The target is a tautomerase family protein from Pseudomonadota.

Target sequence: MPLARISVPEHLSQEQVRALADAVHEGLVETCKVPADDRFQLISRFQPSAMILNPTFPDVMRTPDASIVEITFLGGRSDDQKRKLYGYVVEKAVAAGFVPDDIMITLTENSPIDWSLGCGRAYDGHSAQ

Starting antibody Fv, with the heavy chain (HC) and light chain (LC) each numbered sequentially: VH: QVQLQESGPGLVKPSETLSLTCTVSGFSLIGIAIHWVRQAPGKGLEWLGVITGKGKTRYNTPFTSRLTISVDTSKNQFSLKLSSVTAADTAVYYCARSDDYTLDHWGQGTLVTVSS VL: EIVLTQSPDFQSVTPKEKVTITCRASQSVSKNLHWYQQKPDQSPKLLIKHASTLMSGIPSRFSGSGSGTDFTLTINSLEAEDAATYYCQQYMSFPLTFGQGTKLEIK

The two are predicted to dock like this:
Amino acid sequence: MPLARISVPEHLSQEQVRALADAVHEGLVETCKVPADDRFQLISRFQPSAMILNPTFPDVMRTPDASIVEITFLGGRSDDQKRKLYGYVVEKAVAAGFVPDDIMITLTENSPIDWSLGCGRAYDGHSAQ
Amino acid sequence: QVQLQESGPGLVKPSETLSLTCTVSGFSLIGIAIHWVRQAPGKGLEWLGVITGKGKTRYNTPFTSRLTISVDTSKNQFSLKLSSVTAADTAVYYCARSDDYTLDHWGQGTLVTVSS
Amino acid sequence: EIVLTQSPDFQSVTPKEKVTITCRASQSVSKNLHWYQQKPDQSPKLLIKHASTLMSGIPSRFSGSGSGTDFTLTINSLEAEDAATYYCQQYMSFPLTFGQGTKLEIK
């Protein structure tokens, strides 16, 4: 049940945006043991004035295609799984025409109690009751 | 307070290596990039390449075999070397800082003439 | 590689006239098109970034417009000091490219 927020510049093609979203989901499935049907994504397109990204920090050469991937998911993944996730997403994004330096990924981990997927129920299997 | 200053020999013989230095001040080298741009006499601007403060580079395609851009952070200096020069490499050479996908500060430029 | 084509290459103008310079990109650069002014024997100076954002200290008679492939730099009431060569430049993709330049001279 990862939730991904994918923030892209408005000028990216529909095909590139879909390819990035697919890369994120496939990366979570392939590297982080996420079930294939467990896909929740929000995609936002930003006008140039609404997306301010440093082009070179820390040692990259971003282009105006630079995009941000934020993932909130359950804790318990190893550092190695996270490194593989980053590599997988970038590899697939490059195949779709992105420059590798344009993909910024951040992760936030939490616990089952921190999720309610509907009906006022916590994900840990306990009712709000 | 942002300053960039190019320096170099002014005259280079054909087939030799052109070497230039860009000395910078007034900003941190962390997370920045410096571009090299040249302009042949009476001609337009030509982008040569870019380097980050930690030495990551990208070169314009025609120059990939002849161009080396480097940085010495202890001296606040960026260097350009262009090998096997010909008369076609005669130009004013500029270094410029990038910010927000623009080249917002430029050095004064230095003329390099390739002549026997 | 994105080719930028400016028009005109050269224009002789009278002070107070409105001047329009165009830049056409071979593929979309969105709003990542910038304008530079270069006076004789000087380095280029950034005038307008991101198609239409005027840099600090640049007179309000300068303006820019456009998005995608077609861009315009306008000087509403030309001053004698505006005699220069003007370049458009894209930073959408590497390699960075400039237009061939538009030279303005005062009659």

All structures and binding effects described here are computed rather than measured.

The first trial makes the mutation HC Y101->R. The variant shows far poorer predicted binding than the starting design. In CDR-H3, the tyrosine lies against target loop residues P55, R62, T63 and P64 and hydrogen-bonds to the backbone of target T63. With arginine, the complex cannot be modelled reliably. A flat ring probably suits these prolines better than a flexible, positively charged chain, which may also be repelled by target R62. The starting design remains the running best.

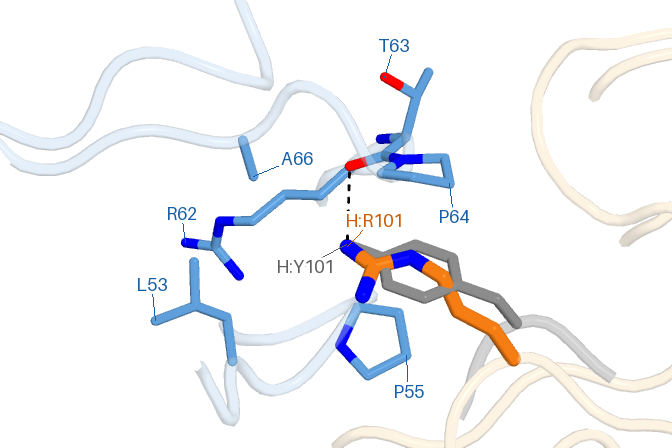
HC Y101->R is shown with the old side chain in gray, the new one in orange, and target residues including P55, R62, T63 and P64 in blue. These views use one predicted model apiece and draw its polar contacts as dashes; a bond that most other predictions lack is treated as absent in the text.

Swapping in HC D100->L and LC F94->I is predicted to leave the Fv a much weaker binder. The CDR-H3 aspartate only grazes target P55, whereas the CDR-L3 phenylalanine rests on target M61 and T63. The variant has no dependable placement on the target. Loss of the aromatic packing is a plausible cause, but the trial does not separate the mutations, and neither is kept.

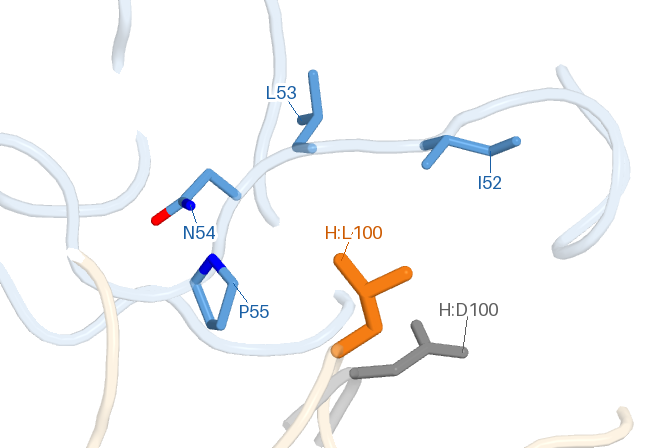
HC D100->L is shown beside target I52, L53, N54 and P55.

Once HC K54->R and HC Y101->R are introduced together, predicted binding becomes far weaker. The lysine, in CDR-H2, lies against target D59, and arginine preserves its charge, although the variant's contacts are too uncertain to read. Because HC Y101->R is very damaging alone, it could account for the whole result. Both mutations are dropped.

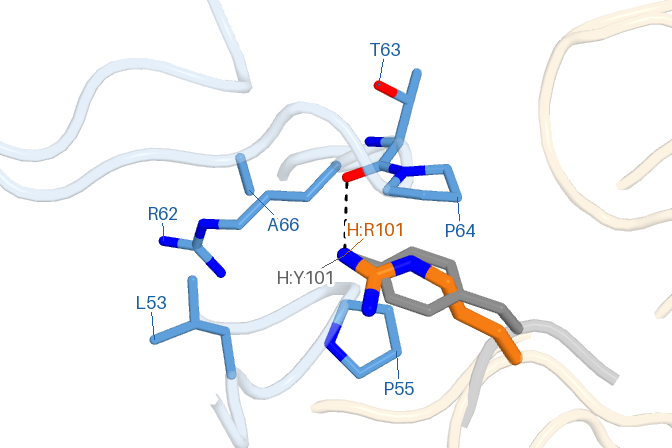
HC Y101->R is drawn among target P55, R62, T63 and P64.

The LC S30->V variant shows better predicted binding. This CDR-L1 position touches target H11 both before and after the mutation, and a nonpolar side chain may sit more comfortably against the histidine ring than a hydroxyl does. Elsewhere, HC T52 gains packing against target D59, so the benefit need not be wholly local. This variant becomes the running best.

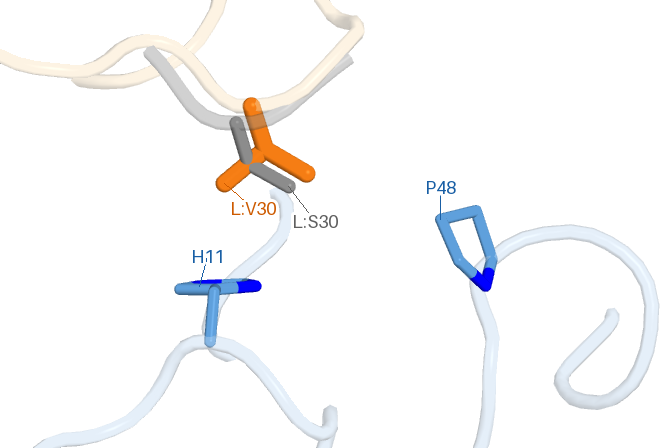
LC S30->V is shown with target H11 and P48.

Swapping in HC K56->S and HC R58->Y is expected to weaken binding greatly. Both original CDR-H2 side chains lean on target M61, and the lysine also forms a salt bridge with target D101. No trustworthy structure emerges for the variant. Serine is short and uncharged and cannot replace that bridge, but the bulky tyrosine may also contribute. The pair is discarded.

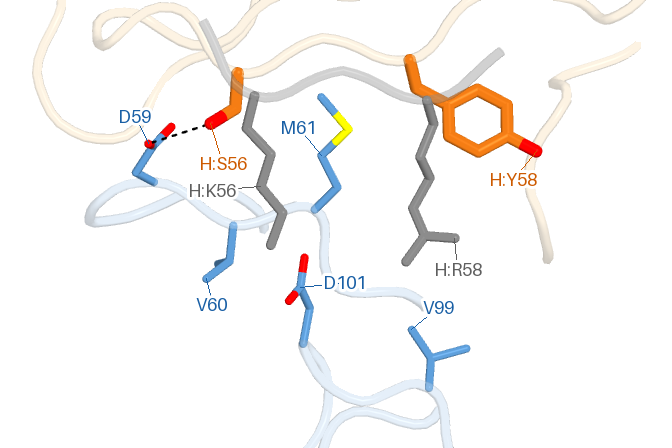
HC K56->S and HC R58->Y appear with target D59, V60, M61, V99 and D101.

Once LC M92->V is introduced, the Fv becomes a far weaker binder in the prediction. The CDR-L3 methionine reaches both target H11 and P64, while the valine variant cannot be placed with confidence. A short side chain branched at its beta carbon probably cannot span the two residues as flexible methionine does. Methionine stays.

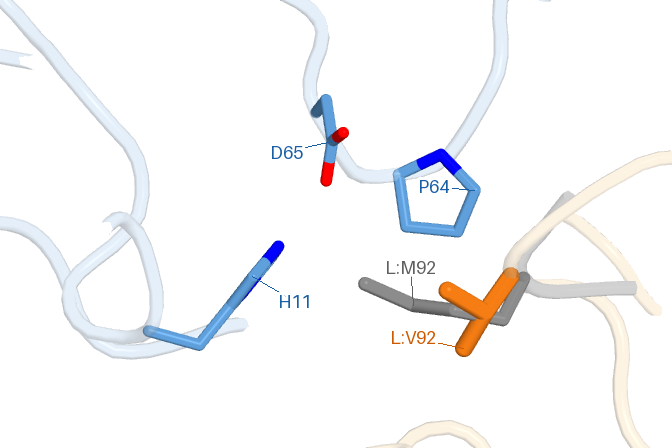
LC M92->V is shown near target H11, P64 and D65.

The HC R58->P variant shows much poorer computed binding. Arginine packs against target M61, and with proline the binding geometry is left unresolved. Proline lacks an amide hydrogen and restricts the backbone, so it may distort the strand that presents the neighbouring CDR-H2 residues to the target. The running best is unchanged.

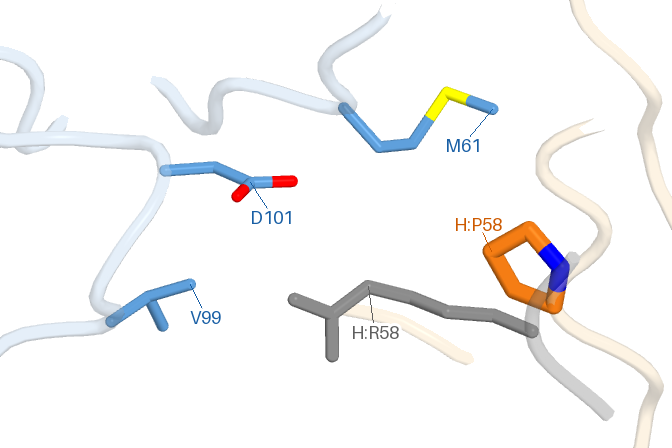
HC R58->P is drawn with target M61, V99 and D101.

Swapping in HC S98->V and LC K31->T is predicted to make the Fv a stronger binder. Neither original residue has a persistent contact with the target. Afterwards, the CDR-H3 valine brushes target P55 and T56, and the CDR-L1 threonine brushes target P48. Such light contacts do not clearly explain the gain, and neither mutation can be credited alone. Both join LC V30 in the running best.

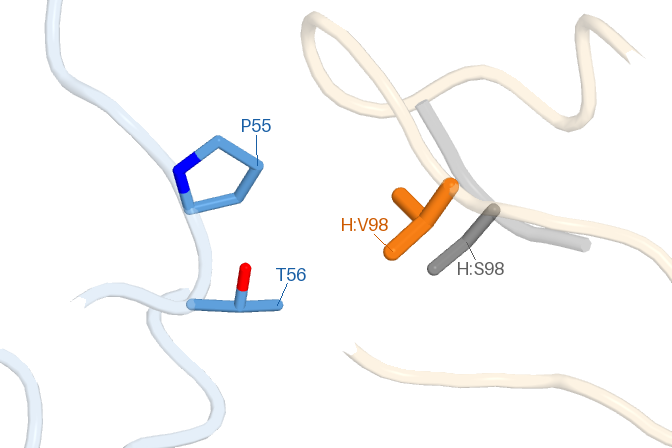
HC S98->V is shown beside target P55 and T56.

Once HC T52->N and HC V98->F are introduced, expected binding becomes much weaker. The CDR-H2 threonine hydrogen-bonds to target D59 and packs against target D59 and M61, while the valine just reaches target P55 and T56. The variant yields no reliable complex. Asparagine may miss the threonine's hydrogen-bond geometry, phenylalanine may crowd the target loop, or both may happen. Neither is carried forward.

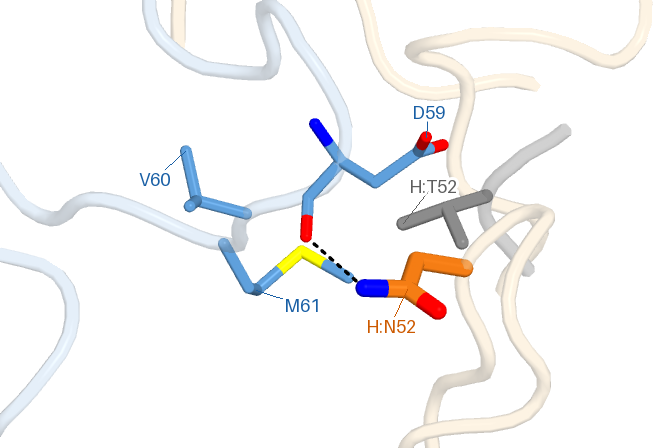
HC T52->N appears with target D59, V60 and M61.

The variant carrying HC G31->H and HC I32->H shows better predicted binding. In CDR-H1, the glycine backbone hydrogen-bonds to target T56 and to the backbone of target F57. HC H31 instead bonds through its backbone to target N54 and packs against target N54 and F57. HC position 32 only skims target T56 with either side chain.

Nearby, HC I30 gains packing against target F57 and P58, and the backbone of HC A33 gains a hydrogen bond to target T56. This suggests that the CDR settles more closely along the target loop. The contacts change more at HC position 31 than at 32, but the gain belongs to the pair, and both enter the running best.

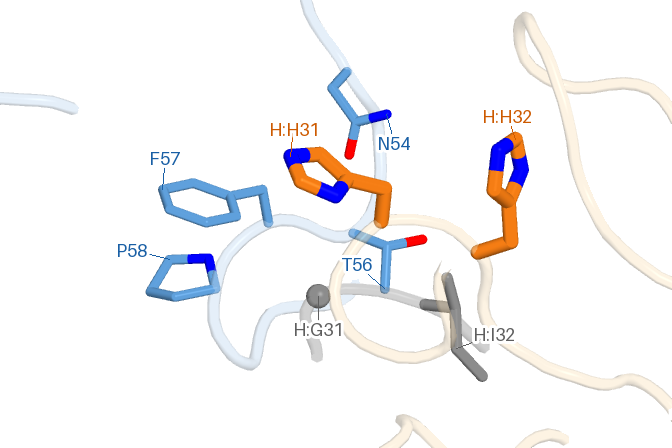
HC G31->H and HC I32->H are shown with target N54, T56, F57 and P58.

Swapping in HC T57->Y and HC Y101->T is predicted to leave a far weaker binder. HC T57, in CDR-H2, has only a glancing contact with target M61, whereas HC Y101 engages target P55 and the stretch from R62 to P64. The new contacts cannot be assigned. Threonine is probably too small to stand in for the ring, which fits the need for tyrosine suggested by HC Y101->R, although HC T57->Y may add a cost of its own. Both are set aside.

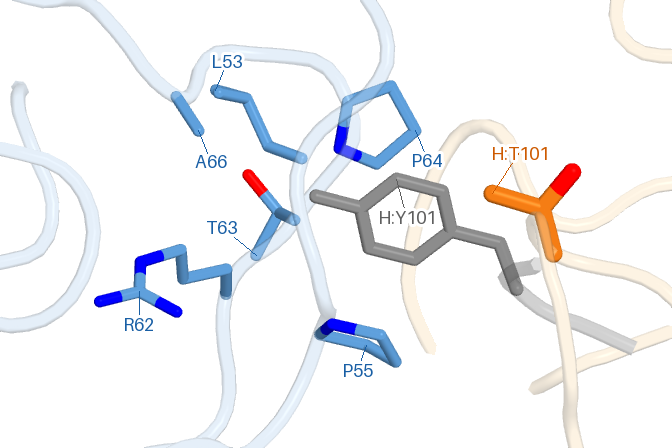
HC Y101->T is drawn among target P55, R62, T63 and P64.

Once HC R58->L is introduced, predicted binding becomes neither appreciably tighter nor weaker. Leucine lies against target M61 just as arginine does. The methionine therefore seems to use the hydrocarbon part of arginine, with little need for its charge. The running best keeps arginine.

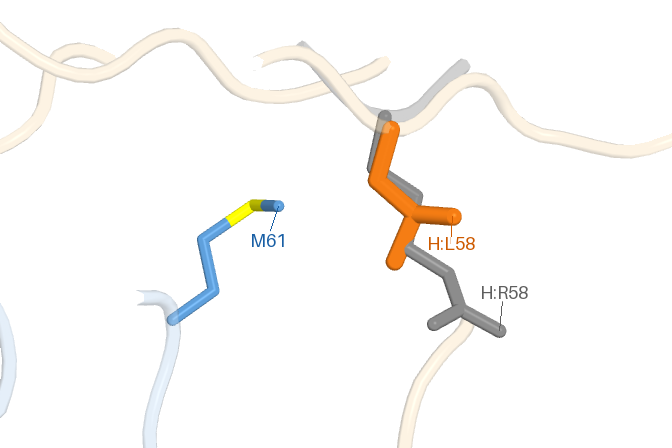
HC R58->L is shown next to target M61.

The HC R58->Q variant shows essentially unchanged computed binding. Glutamine also packs against target M61, although HC T52 loses its own contact with that residue. Charged, nonpolar and neutral polar side chains thus all serve here, supporting the inference that proline's cost comes from the backbone. Arginine is again retained.

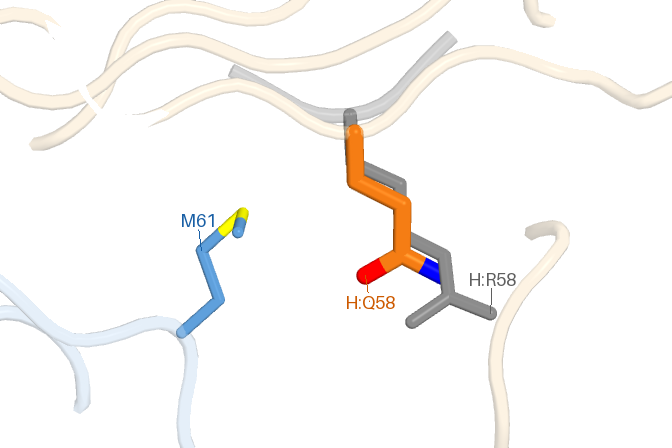
HC R58->Q is shown next to target M61.

Swapping in LC Y91->D is expected to leave the Fv a much weaker binder. The CDR-L3 tyrosine lightly touches target R62 and P64, and aspartate keeps only the touch on target P64. This small change does not explain so large a loss. The ring may support the neighbouring antibody loops, or a carboxylate may be costly to shield from water here. Tyrosine stays.

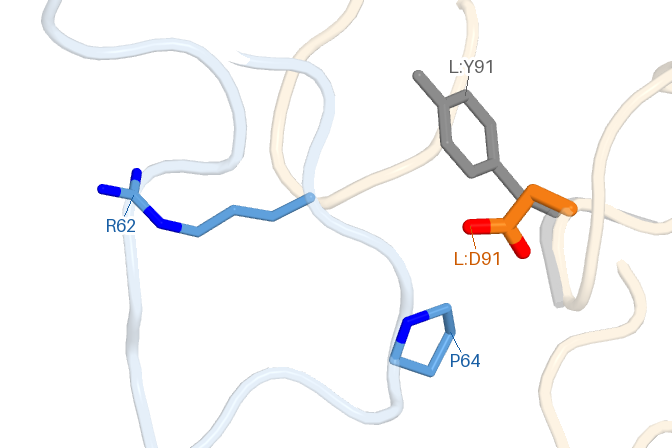
LC Y91->D appears with target R62 and P64.

Once LC V30->A is introduced, modelled binding is about as tight as before. Alanine maintains the contact with target H11 despite its smaller size. Read alongside LC S30->V, this suggests that nonpolar character matters more than bulk at this position. The running best keeps valine.

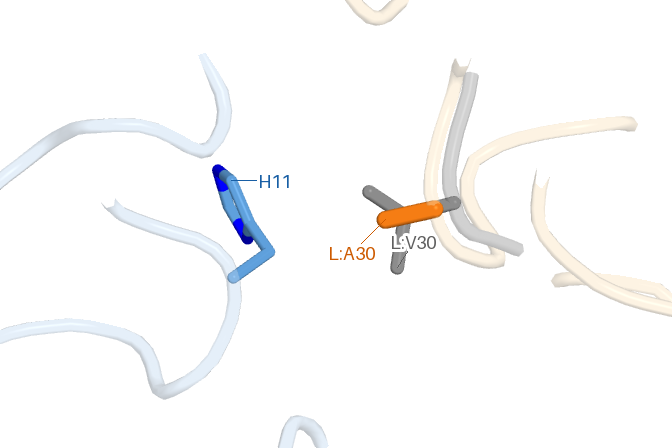
LC V30->A is shown beside target H11.

The variant with HC V50->A and HC D100->G shows roughly unchanged predicted binding. In CDR-H2, alanine still packs against target M61, though HC K56 loses its contact with that methionine. Glycine, like aspartate, only grazes target P55. Neither original side chain appears essential, unless opposing effects cancel. The earlier loss with HC D100->L and LC F94->I is therefore unlikely to stem simply from removing the aspartate. Neither mutation is adopted.

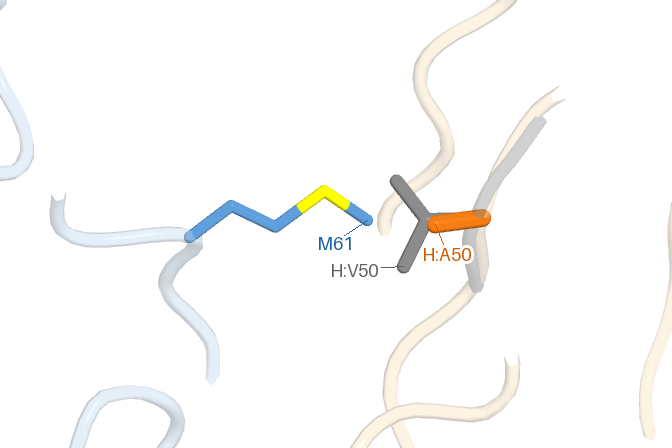
HC V50->A is drawn with target M61.

Swapping in HC T52->Y is predicted to weaken binding severely. In the running best, this threonine nestles among target T56, D59 and M61 and hydrogen-bonds to target D59. With tyrosine, no convincing bound arrangement is found. Both residues have a hydroxyl, but tyrosine holds it much farther from the backbone, on a ring that probably does not fit. Threonine is kept.

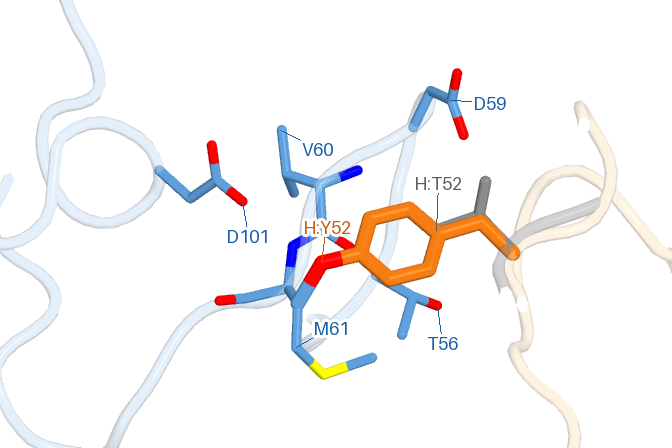
HC T52->Y is shown among target T56, D59, V60, M61 and D101.

The best design overall carries HC G31->H, HC I32->H, HC S98->V, LC S30->V and LC K31->T. It is predicted to bind far better than the starting design, and its interface is modelled with confidence.

Final sequence: VH: QVQLQESGPGLVKPSETLSLTCTVSGFSLIHHAIHWVRQAPGKGLEWLGVITGKGKTRYNTPFTSRLTISVDTSKNQFSLKLSSVTAADTAVYYCARVDDYTLDHWGQGTLVTVSS VL: EIVLTQSPDFQSVTPKEKVTITCRASQSVVTNLHWYQQKPDQSPKLLIKHASTLMSGIPSRFSGSGSGTDFTLTINSLEAEDAATYYCQQYMSFPLTFGQGTKLEIK

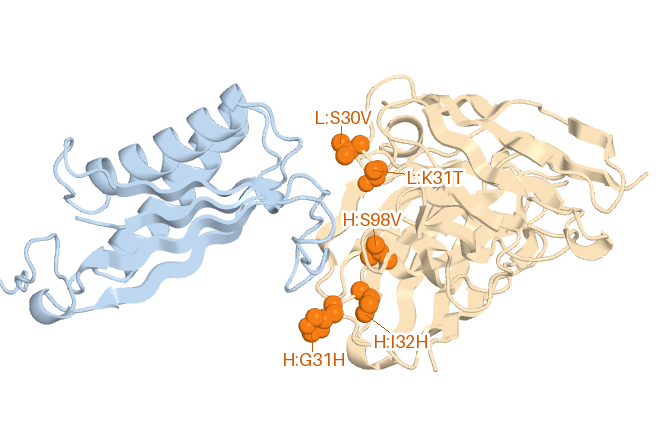
The whole final complex is shown with the target in pale blue, the binder in pale orange, and the side chains that differ from the start as orange spheres.

The predictions favor a binder that follows the target loop from N54 to P64 closely. They call for tyrosine at HC 101, lying against target P55 and P64 and bonding to the backbone of target T63, and for a compact hydrogen-bonding threonine at HC 52, facing target D59. The lysines HC K54 and K56 complement target D59 and D101. In CDR-H1, the favored arrangement has histidines at HC 31 and 32 together, backbone hydrogen bonds to target N54 and T56, and HC I30 against target F57 and P58.

Around target M61, the favored design supplies hydrocarbon surface from LC F94 and HC positions 50 and 58, the last accepting arginine, leucine or glutamine. Target H11 is best met by a small nonpolar residue at LC 30 and a long, flexible methionine at LC 92, which joins LC N32 against target P64. HC V98 and LC T31 are favored as a pair, and LC Y91 is worth preserving despite its slight contacts.

The predictions argue against arginine at HC 101, a large ring at HC 52, proline at HC 58, aspartate at LC 91 and a short branched residue at LC 92. On the less certain evidence of paired mutations, they also discourage removing the charge of HC K56, removing the ring of HC Y101 or LC F94, and placing asparagine at HC 52 or phenylalanine at HC 98.